# Minibinder design against a Gallaecimonas surface antigen domain-containing protein

Target sequence: MQPKTMTPQNQAICAQSLALTKALQRLASQGVQILAAETGNTRPVITVLRPGKKLACEAVSVSCRANGRLTNKKVARYGGCLVQWQEERA

Starting binder sequence: SEREELEREARRFARRFRRRYGVPVAHFHIDGDRASFSLLASASGSSLLFRIFIPNLRNFEPSFVRDVAERLGRSAVRILRRQA

The predicted pose of the binder on its target:
């Protein structure tokens, strides 16, 4: 069986999609409500409504400015992905 | 032009994907040389937004994006059923 030839872009998207699928399955099995998922520049990003205790303890705060408004979110690493959520809405 | 042909191909792909999987939203957003393919998966009144970021549109290959989107779409339906 000959290996498939992939461009670096396709290789990165494929790798991210595999990591994303695995992380989503684990989060869902833990009862975490998933709102969105996307591939990123280097690793996928999963948006959840509310994290579990372990993710909450490992999170770092990120401040983002958009349209003159400062928003705060939490980000944690999970299974080769980044998981994020907003505290204001949780 | 080359760009216009690529945009038409991307829109046709999104339309076919919507029909095949019954999703209410699937489309390409194009910004310069970059693009994203977005799909909204729905089941039992719940929804989940998936997005595939394409850093260089000039290297876009529809069959590959379809395969990745199908993998994510199957996962999304499974997840939404658990969340319902």
């Amino acid at each position: 069986m000959q290996p498939k030839t992939m461009t670096p872009q396709n290789q990165a998207i494929c790798a991210q999609s595999l990591a994303l699928t695995k992380a989503l399955q684990r989060l869902a099995s833990q009862g975490v409500q998933i709102l969105a998922a996307e591939t990123g520049n280097t690793r996928p990003v999963i948006t959840v409504l509310r994290p579990g205790k372990k993710l909450a303890c490992e999170a770092v705060s990120v401040s983002c400015r958009a349209n003159g408004r400062l928003t705060n979110k939490k980000v944690a690493r999970y299974g080769g992905c980044l998981v994020q959520w907003q505290e204001e809405r949780a | 032009s080359e760009r216009e042909e690529l945009e038409r191909e991307a829109r046709r792909f999104a339309r076919r994907f919507r029909r095949r999987y019954g999703v209410p939203v699937a489309h390409f957003h194009i910004d310069g040389d970059r693009a994203s393919f977005s799909l909204l998966a729905s089941a039992s009144g719940s929804s989940l937004l998936f997005r595939i970021f394409i850093p260089n549109l000039r290297n876009f290959e529809p069959s590959f994006v379809r395969d990745v989107a199908e993998r994510l779409g199957r996962s999304a339906v499974r997840i939404l059923r658990r969340q319902a």

All structures and effects on binding described here were computed, not measured.

## The second helix and the third strand

Trial 1 introduced I79→W/Q83→A into the binder's second helix and ranked far worse than the starting design, the first template (the running best). I79 had rested against target L24 and I34, while Q83 touched target Q33 and hydrogen-bonded to the backbone of I34. The variant could not be placed reliably. Tryptophan may have been too bulky, and alanine could not supply that bond.

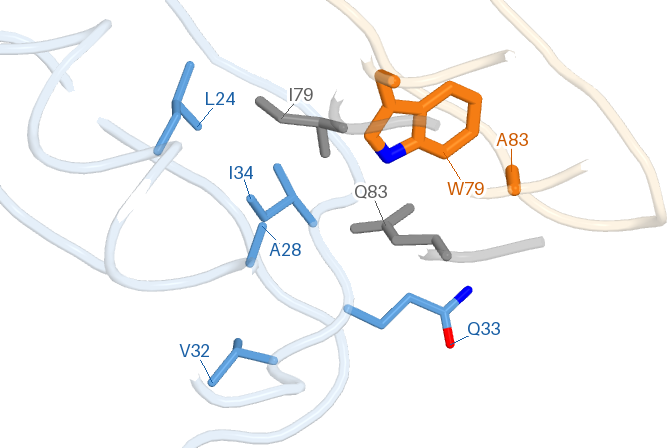
I79→W/Q83→A laid onto the template's pose near target L24, Q33 and I34, with old side chains gray, new ones orange and target residues blue. Only one of the repeated predictions is pictured each time, with dashes for its possible hydrogen bonds; the text counts only contacts that most of the models share.

Trial 2, R51→D/F53→Q in the binder's third strand, was predicted to impair binding severely. R51 had paired its backbone with target A37 and T39 and formed a salt bridge with target E38, and the backbone of F53 had bonded to T39. No dependable complex emerged, plausibly because aspartate put a negative charge beside E38, although glutamine may have contributed.

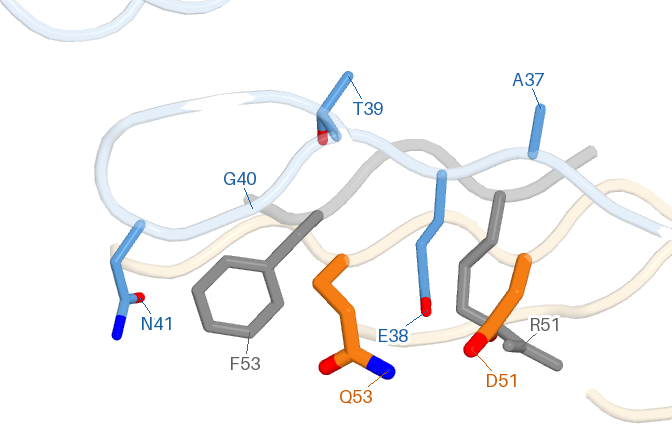
R51→D/F53→Q overlaid on the template's pose, with target A37 through N41.

R51→E/I54→Y, in trial 3, also scored far below the template. Binder I54 had only grazed target Q9, and the new pose was uncertain. With another acid replacing the partner of target E38, charge repulsion was a reasonable suspect, though tyrosine's effect could not be separated.

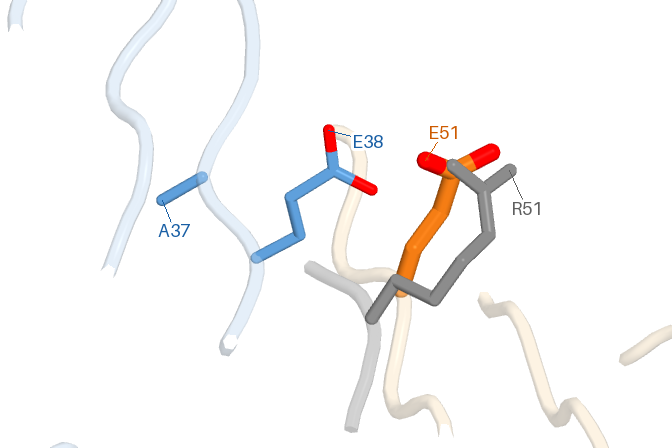
R51→E on the template's pose, beside target A37 and E38.

In trial 4, I52→N/R78→F was predicted to be strongly deleterious. Binder I52 had brushed target I13 and T39, and binder R78, on the second helix, had lain just within reach of target T21 and Q25. Such light contacts did not explain why the variant found no convincing placement.

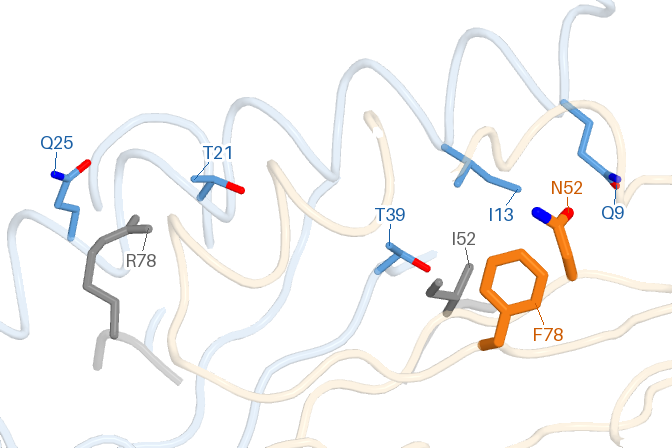
I52→N/R78→F superposed on the template's pose, near target I13, T21, Q25 and T39.

Trial 5 combined L49→V/V68→H and ranked much worse. Binder L49 had paired with target L35 and A37 through its backbone, and binder V68 had sat against I13 on a target helix. The docking became unreliable. Valine generally suits a strand, so the larger, polar histidine beside a hydrophobic residue seemed the likelier cause.

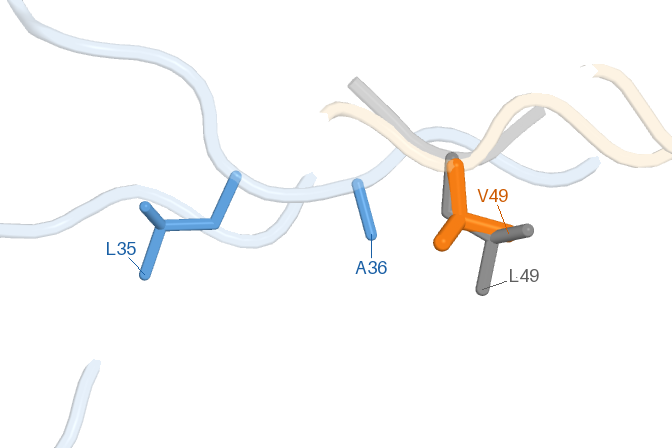
L49→V beside target L35 and A36.

L48→I/L49→R, in trial 6, was predicted to improve binding and became the template. Binder L48 had covered target I34, L35 and A36, whereas isoleucine kept only I34. R49 preserved the backbone pairing with target L35 and A37 and now lay against A36. Isoleucine's preference for strands or arginine's long aliphatic stem may have helped, but neither was tested alone.

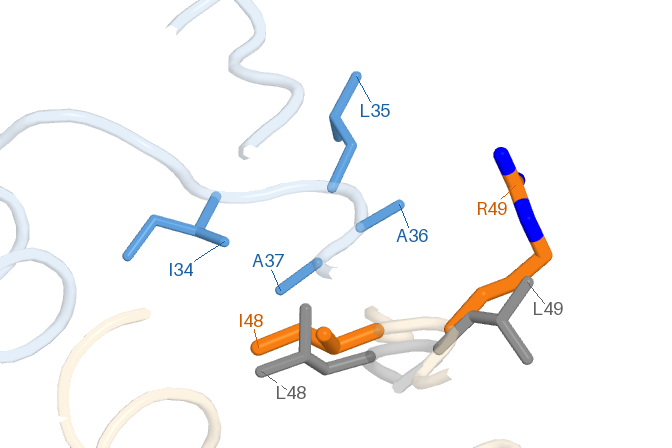
L48→I/L49→R with target I34, L35, A36 and A37.

Trial 7, R51→Y/R82→Q, scored well below this template. Binder R82 had only skimmed target A28 and S29. The binder shifted, and neither new residue held a consistent contact, so position 51 lost both its strand pairing and its salt bridge to target E38. Binder R49, F53 and F64 lost contacts too, suggesting that R51 had helped position the wider interface.

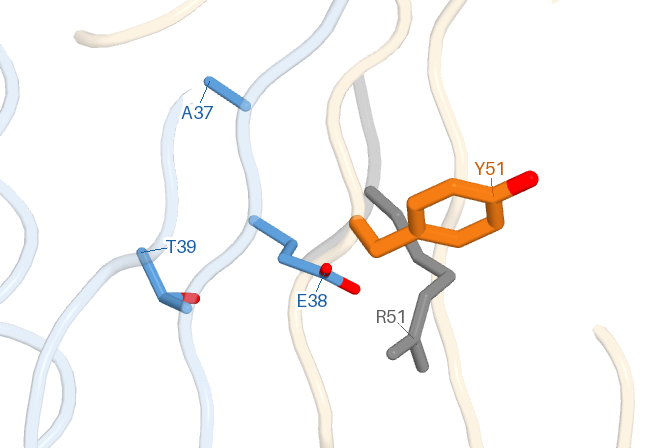
R51→Y near target A37, E38 and T39.

## The connecting loop and the helical face

Trial 8 made the single replacement N56→D, in the loop after the binder's third strand. It ranked far better and was carried forward. Both residues bonded to target Q9 through their backbone. Farther away, binder Q83 left target Q33 and I34 for a hydrogen bond to the backbone of V32. These contacts did not account for so large a gain; aspartate may have steadied the turn or offset the binder's many positive charges.

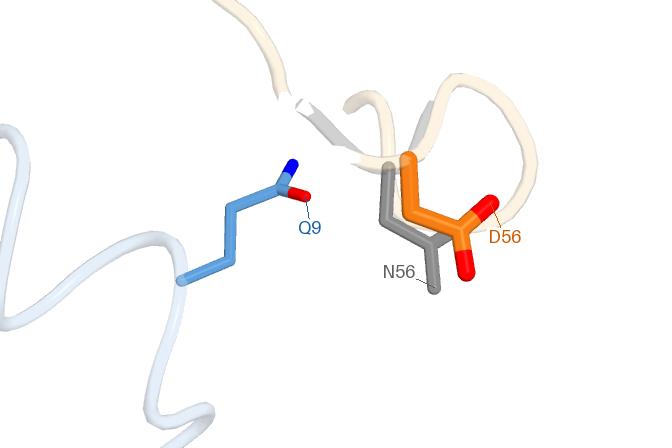
N56→D next to target Q9.

F64→V/S75→R, both on the binder's second helix, was predicted to be beneficial in trial 9 and gave the next template. F64 had spread across target N10, I13 and C14, while valine touched only N10. S75 had scarcely reached target T21 and Q25, but arginine was long enough to hydrogen-bond to Q25. Binder F53 gained contact with target G40, and binder V68 with S17, while binder E61 lost its bond to N10 and binder I79 left I34. The new bond, a resettling of the helix, or both could explain the gain.

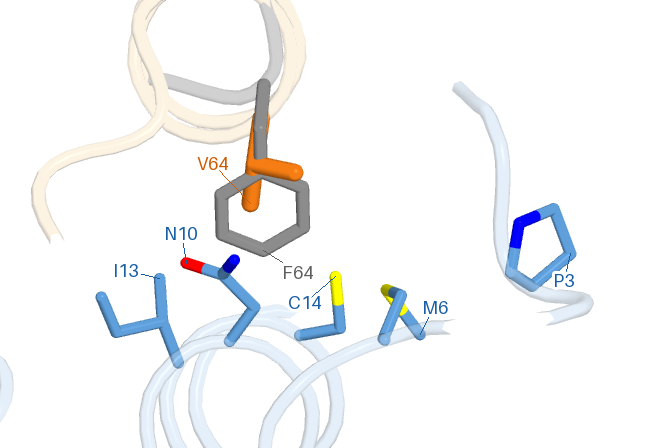
F64→V with target M6, N10, I13 and C14.

Trial 10, D67→E/Q83→L, ranked about level with the template and was not kept. Binder D67 had touched target M1, and Q83 had bonded to the backbone of target A28 and V32. Neither successor made a lasting contact, but binder R71 engaged target S17 and L18, and binder R75 drew against Q25. The lost contacts were apparently dispensable or compensated.

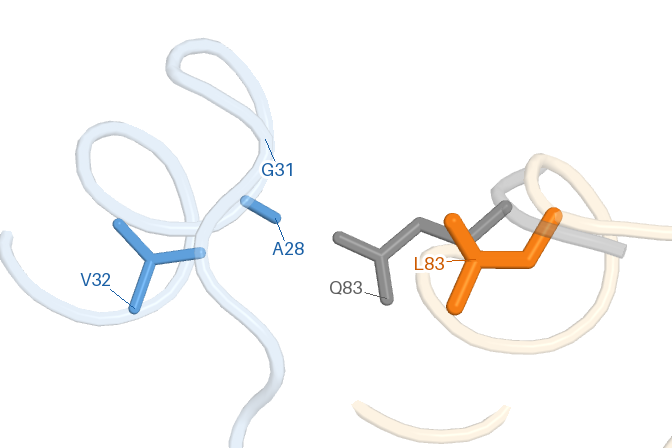
Q83→L near target A28, G31 and V32.

## Along the paired strands

In trial 11, I48→A/R51→K was predicted to impair binding. Lysine kept arginine's backbone pairing and salt bridge to target E38, whereas alanine hardly reached target I34. Binder F50 also lost target L24, and binder Q83 its bond to A28. Thinner hydrophobic packing was the more evident explanation, though a cost from lysine remained possible.

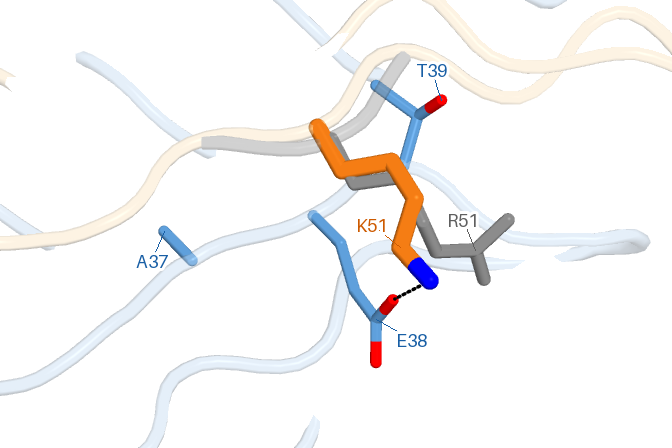
R51→K with target A37, E38 and T39.

I52→H alone, in trial 12, ranked far worse. Histidine made more contact than isoleucine had, pressing against target I13 and hydrogen-bonding to T39. However, binder F53 switched to a backbone-to-backbone bond with T39, binder R51 lost its salt bridge to E38, and binder Q83 its bond to A28. A polar ring here seemed to disturb the strand's fit at a cost that new contacts could not repay.

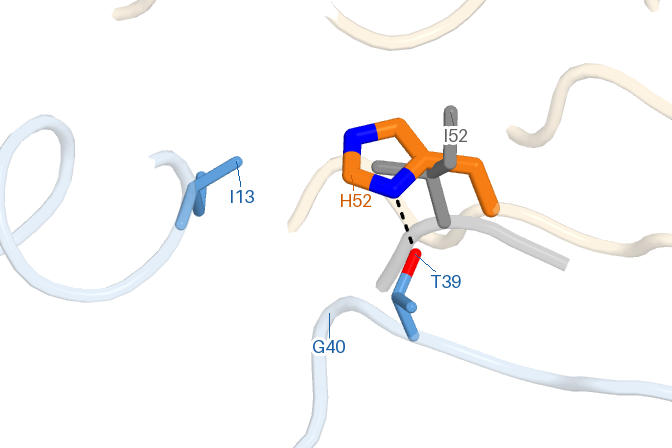
I52→H among target I13, T39 and G40.

Trial 13, F53→W/I79→F, scored below the template. Tryptophan bonded to target E38 but gave up F53's backbone bond to T39 and its contact with G40 and N41. F79 retained target L24 and A28 and added Q25, while binder R75 lost its bond to Q25 and binder Q83 its bond to A28. Either larger side chain may have crowded out useful interactions.

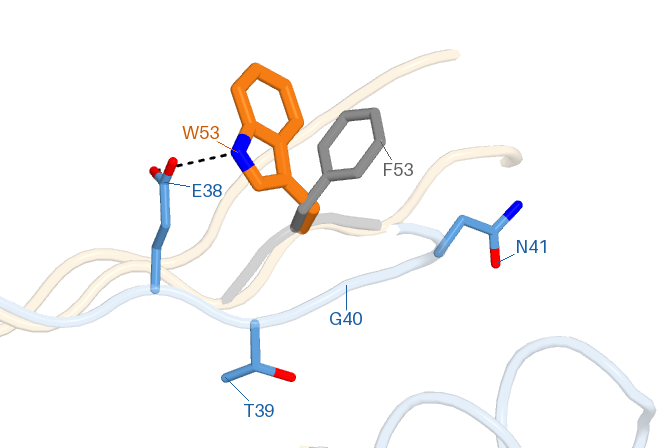
F53→W with target E38, T39, G40 and N41.

F53→K, in trial 14, was predicted to be neutral, and the template stayed. Lysine kept the backbone bond to target T39 and lay along that residue instead of G40 and N41. Evidently an aromatic ring was not required, and the backbone bond may have mattered more.

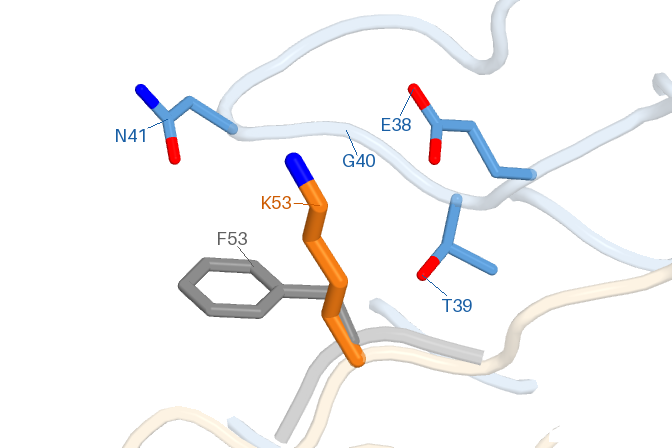
F53→K with target E38, T39, G40 and N41.

## The helix and its neighboring strand and loop

Trial 15 paired F60→M/R75→K and ranked worse. In the binder's loop, F60 had grazed target Q9, and methionine only grazed Q9 and N10. K75 still bonded to target Q25 and added contact with T21. The contacts offered no clear reason for the decline.

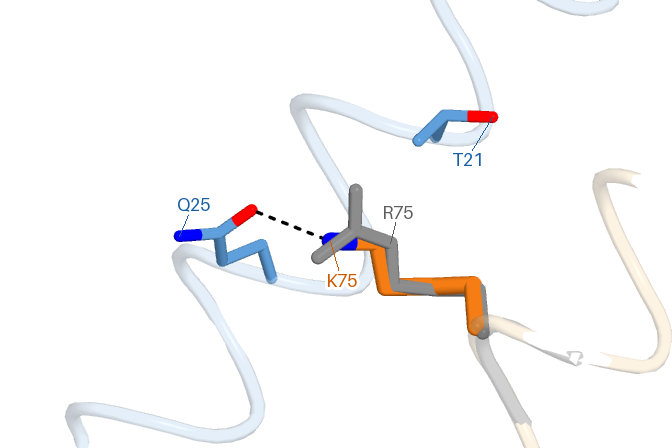
R75→K beside target T21 and Q25.

D67→L/I79→M, in trial 16, was predicted to be deleterious. Leucine exchanged contact with target M1 for a faint touch on Q2. Methionine kept target L24 and A28, but binder Q83 lost its bond to A28. Since trial 10 had tolerated losing both the M1 contact and that bond, methionine's flexibility or an exposed leucine seemed more plausible causes.

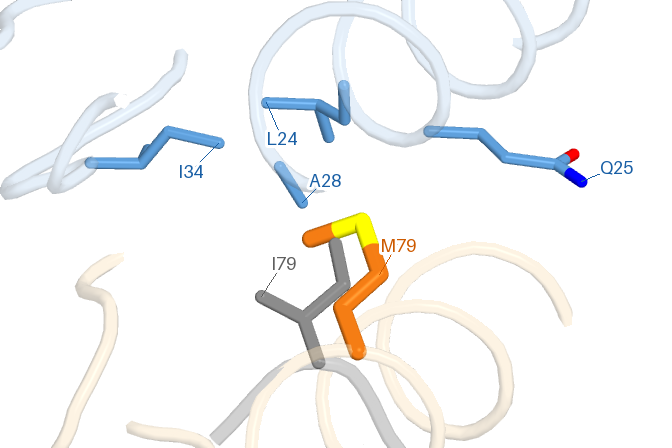
I79→M near target L24, Q25, A28 and I34.

Trial 17, I52→T/L72→I, scored far below the template. Like histidine before it, T52 bonded to target T39, while binder F53 changed its bond to T39 and binder R51 lost the salt bridge to E38. Binder L72 had sat against target L20, which isoleucine only brushed. New contacts from binder F53 to target E38 and binder N59 to target T7 did not compensate. The repeated rearrangement implicated a polar residue at 52, possibly compounded by looser helix packing.

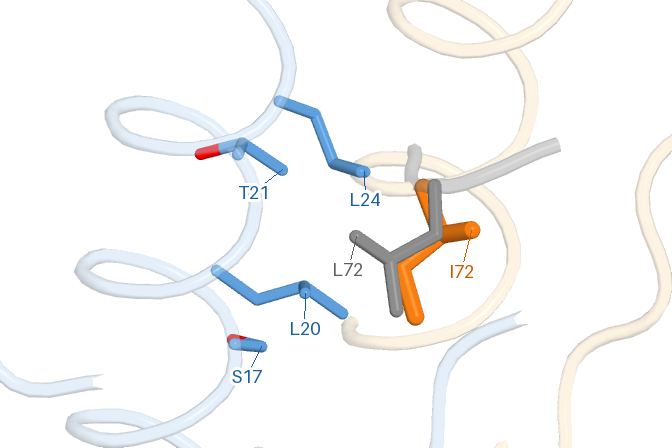
L72→I with target S17, L20, T21 and L24.

For trial 18, R49→E/F53→W, the prediction was a large loss of binding. Binder R49 had paired with target L35 and A37, and binder F53 had bonded to T39, but the variant had no trustworthy pose. The charge reversal, on a strand facing target E38, may have added to a poor fit by tryptophan.

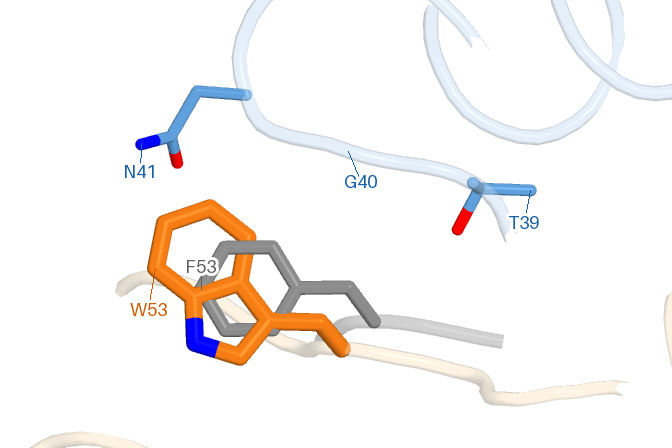
F53→W laid onto the template's pose, near target T39, G40 and N41.

Trial 19 tested E61→I alone and ranked much worse. This binder loop residue had only a marginal contact with target N10, too little to explain why the complex could no longer be modelled with certainty. Glutamate may have supported the loop's shape or the start of the following helix.

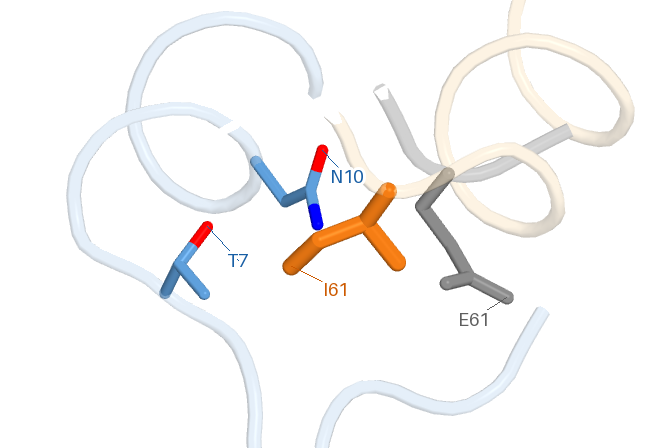
E61→I overlaid on the template's pose, near target T7 and N10.

## What this target wants from a binder

The best design was the template from trial 9, carrying L48→I/L49→R/N56→D/F64→V/S75→R. It ranked far better than the start, with a confidently predicted interface.

Final binder sequence: SEREELEREARRFARRFRRRYGVPVAHFHIDGDRASFSLLASASGSSIRFRIFIPDLRNFEPSVVRDVAERLGRRAVRILRRQA

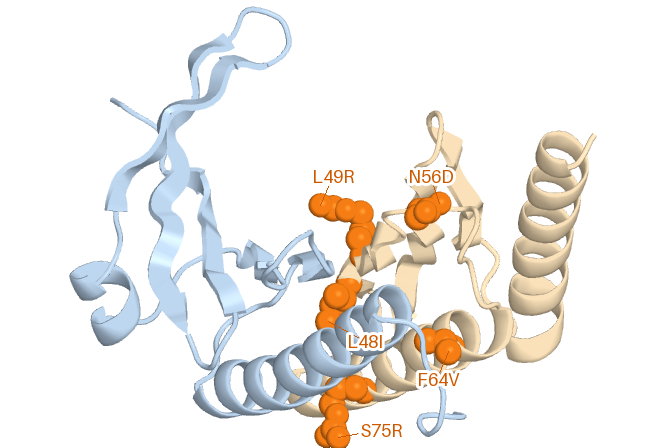
The final complex, with the target pale blue, the binder pale orange and side chains that differ from the start as orange spheres.

The predictions favored a binder strand whose backbone paired with target L35, A37 and T39, with arginine at 51 facing target E38. Binder I48 and F50 supplied hydrophobic cover for target I34, L24 and A37. Arginine suited position 49, isoleucine was preferred at 52, and 53 accepted phenylalanine or lysine.

In the binder's loop, they favored aspartate at 56, the clearest single gain, and glutamate at 61. On the helix, they favored aliphatic V68, L72 and I79 against target I13, L20, L24 and A28, together with the pair V64 and R75, the latter reaching target Q25. Binder positions 67 and 83 appeared more forgiving.

The predictions argued against polar residues at binder position 52, even when these added a hydrogen bond, and against isoleucine at 61. Acids at 49 or 51, tyrosine at 51, alanine at 48, tryptophan at 53, histidine at 68 and aromatics or methionine at 79 also appeared only in poorer designs, though always alongside another replacement.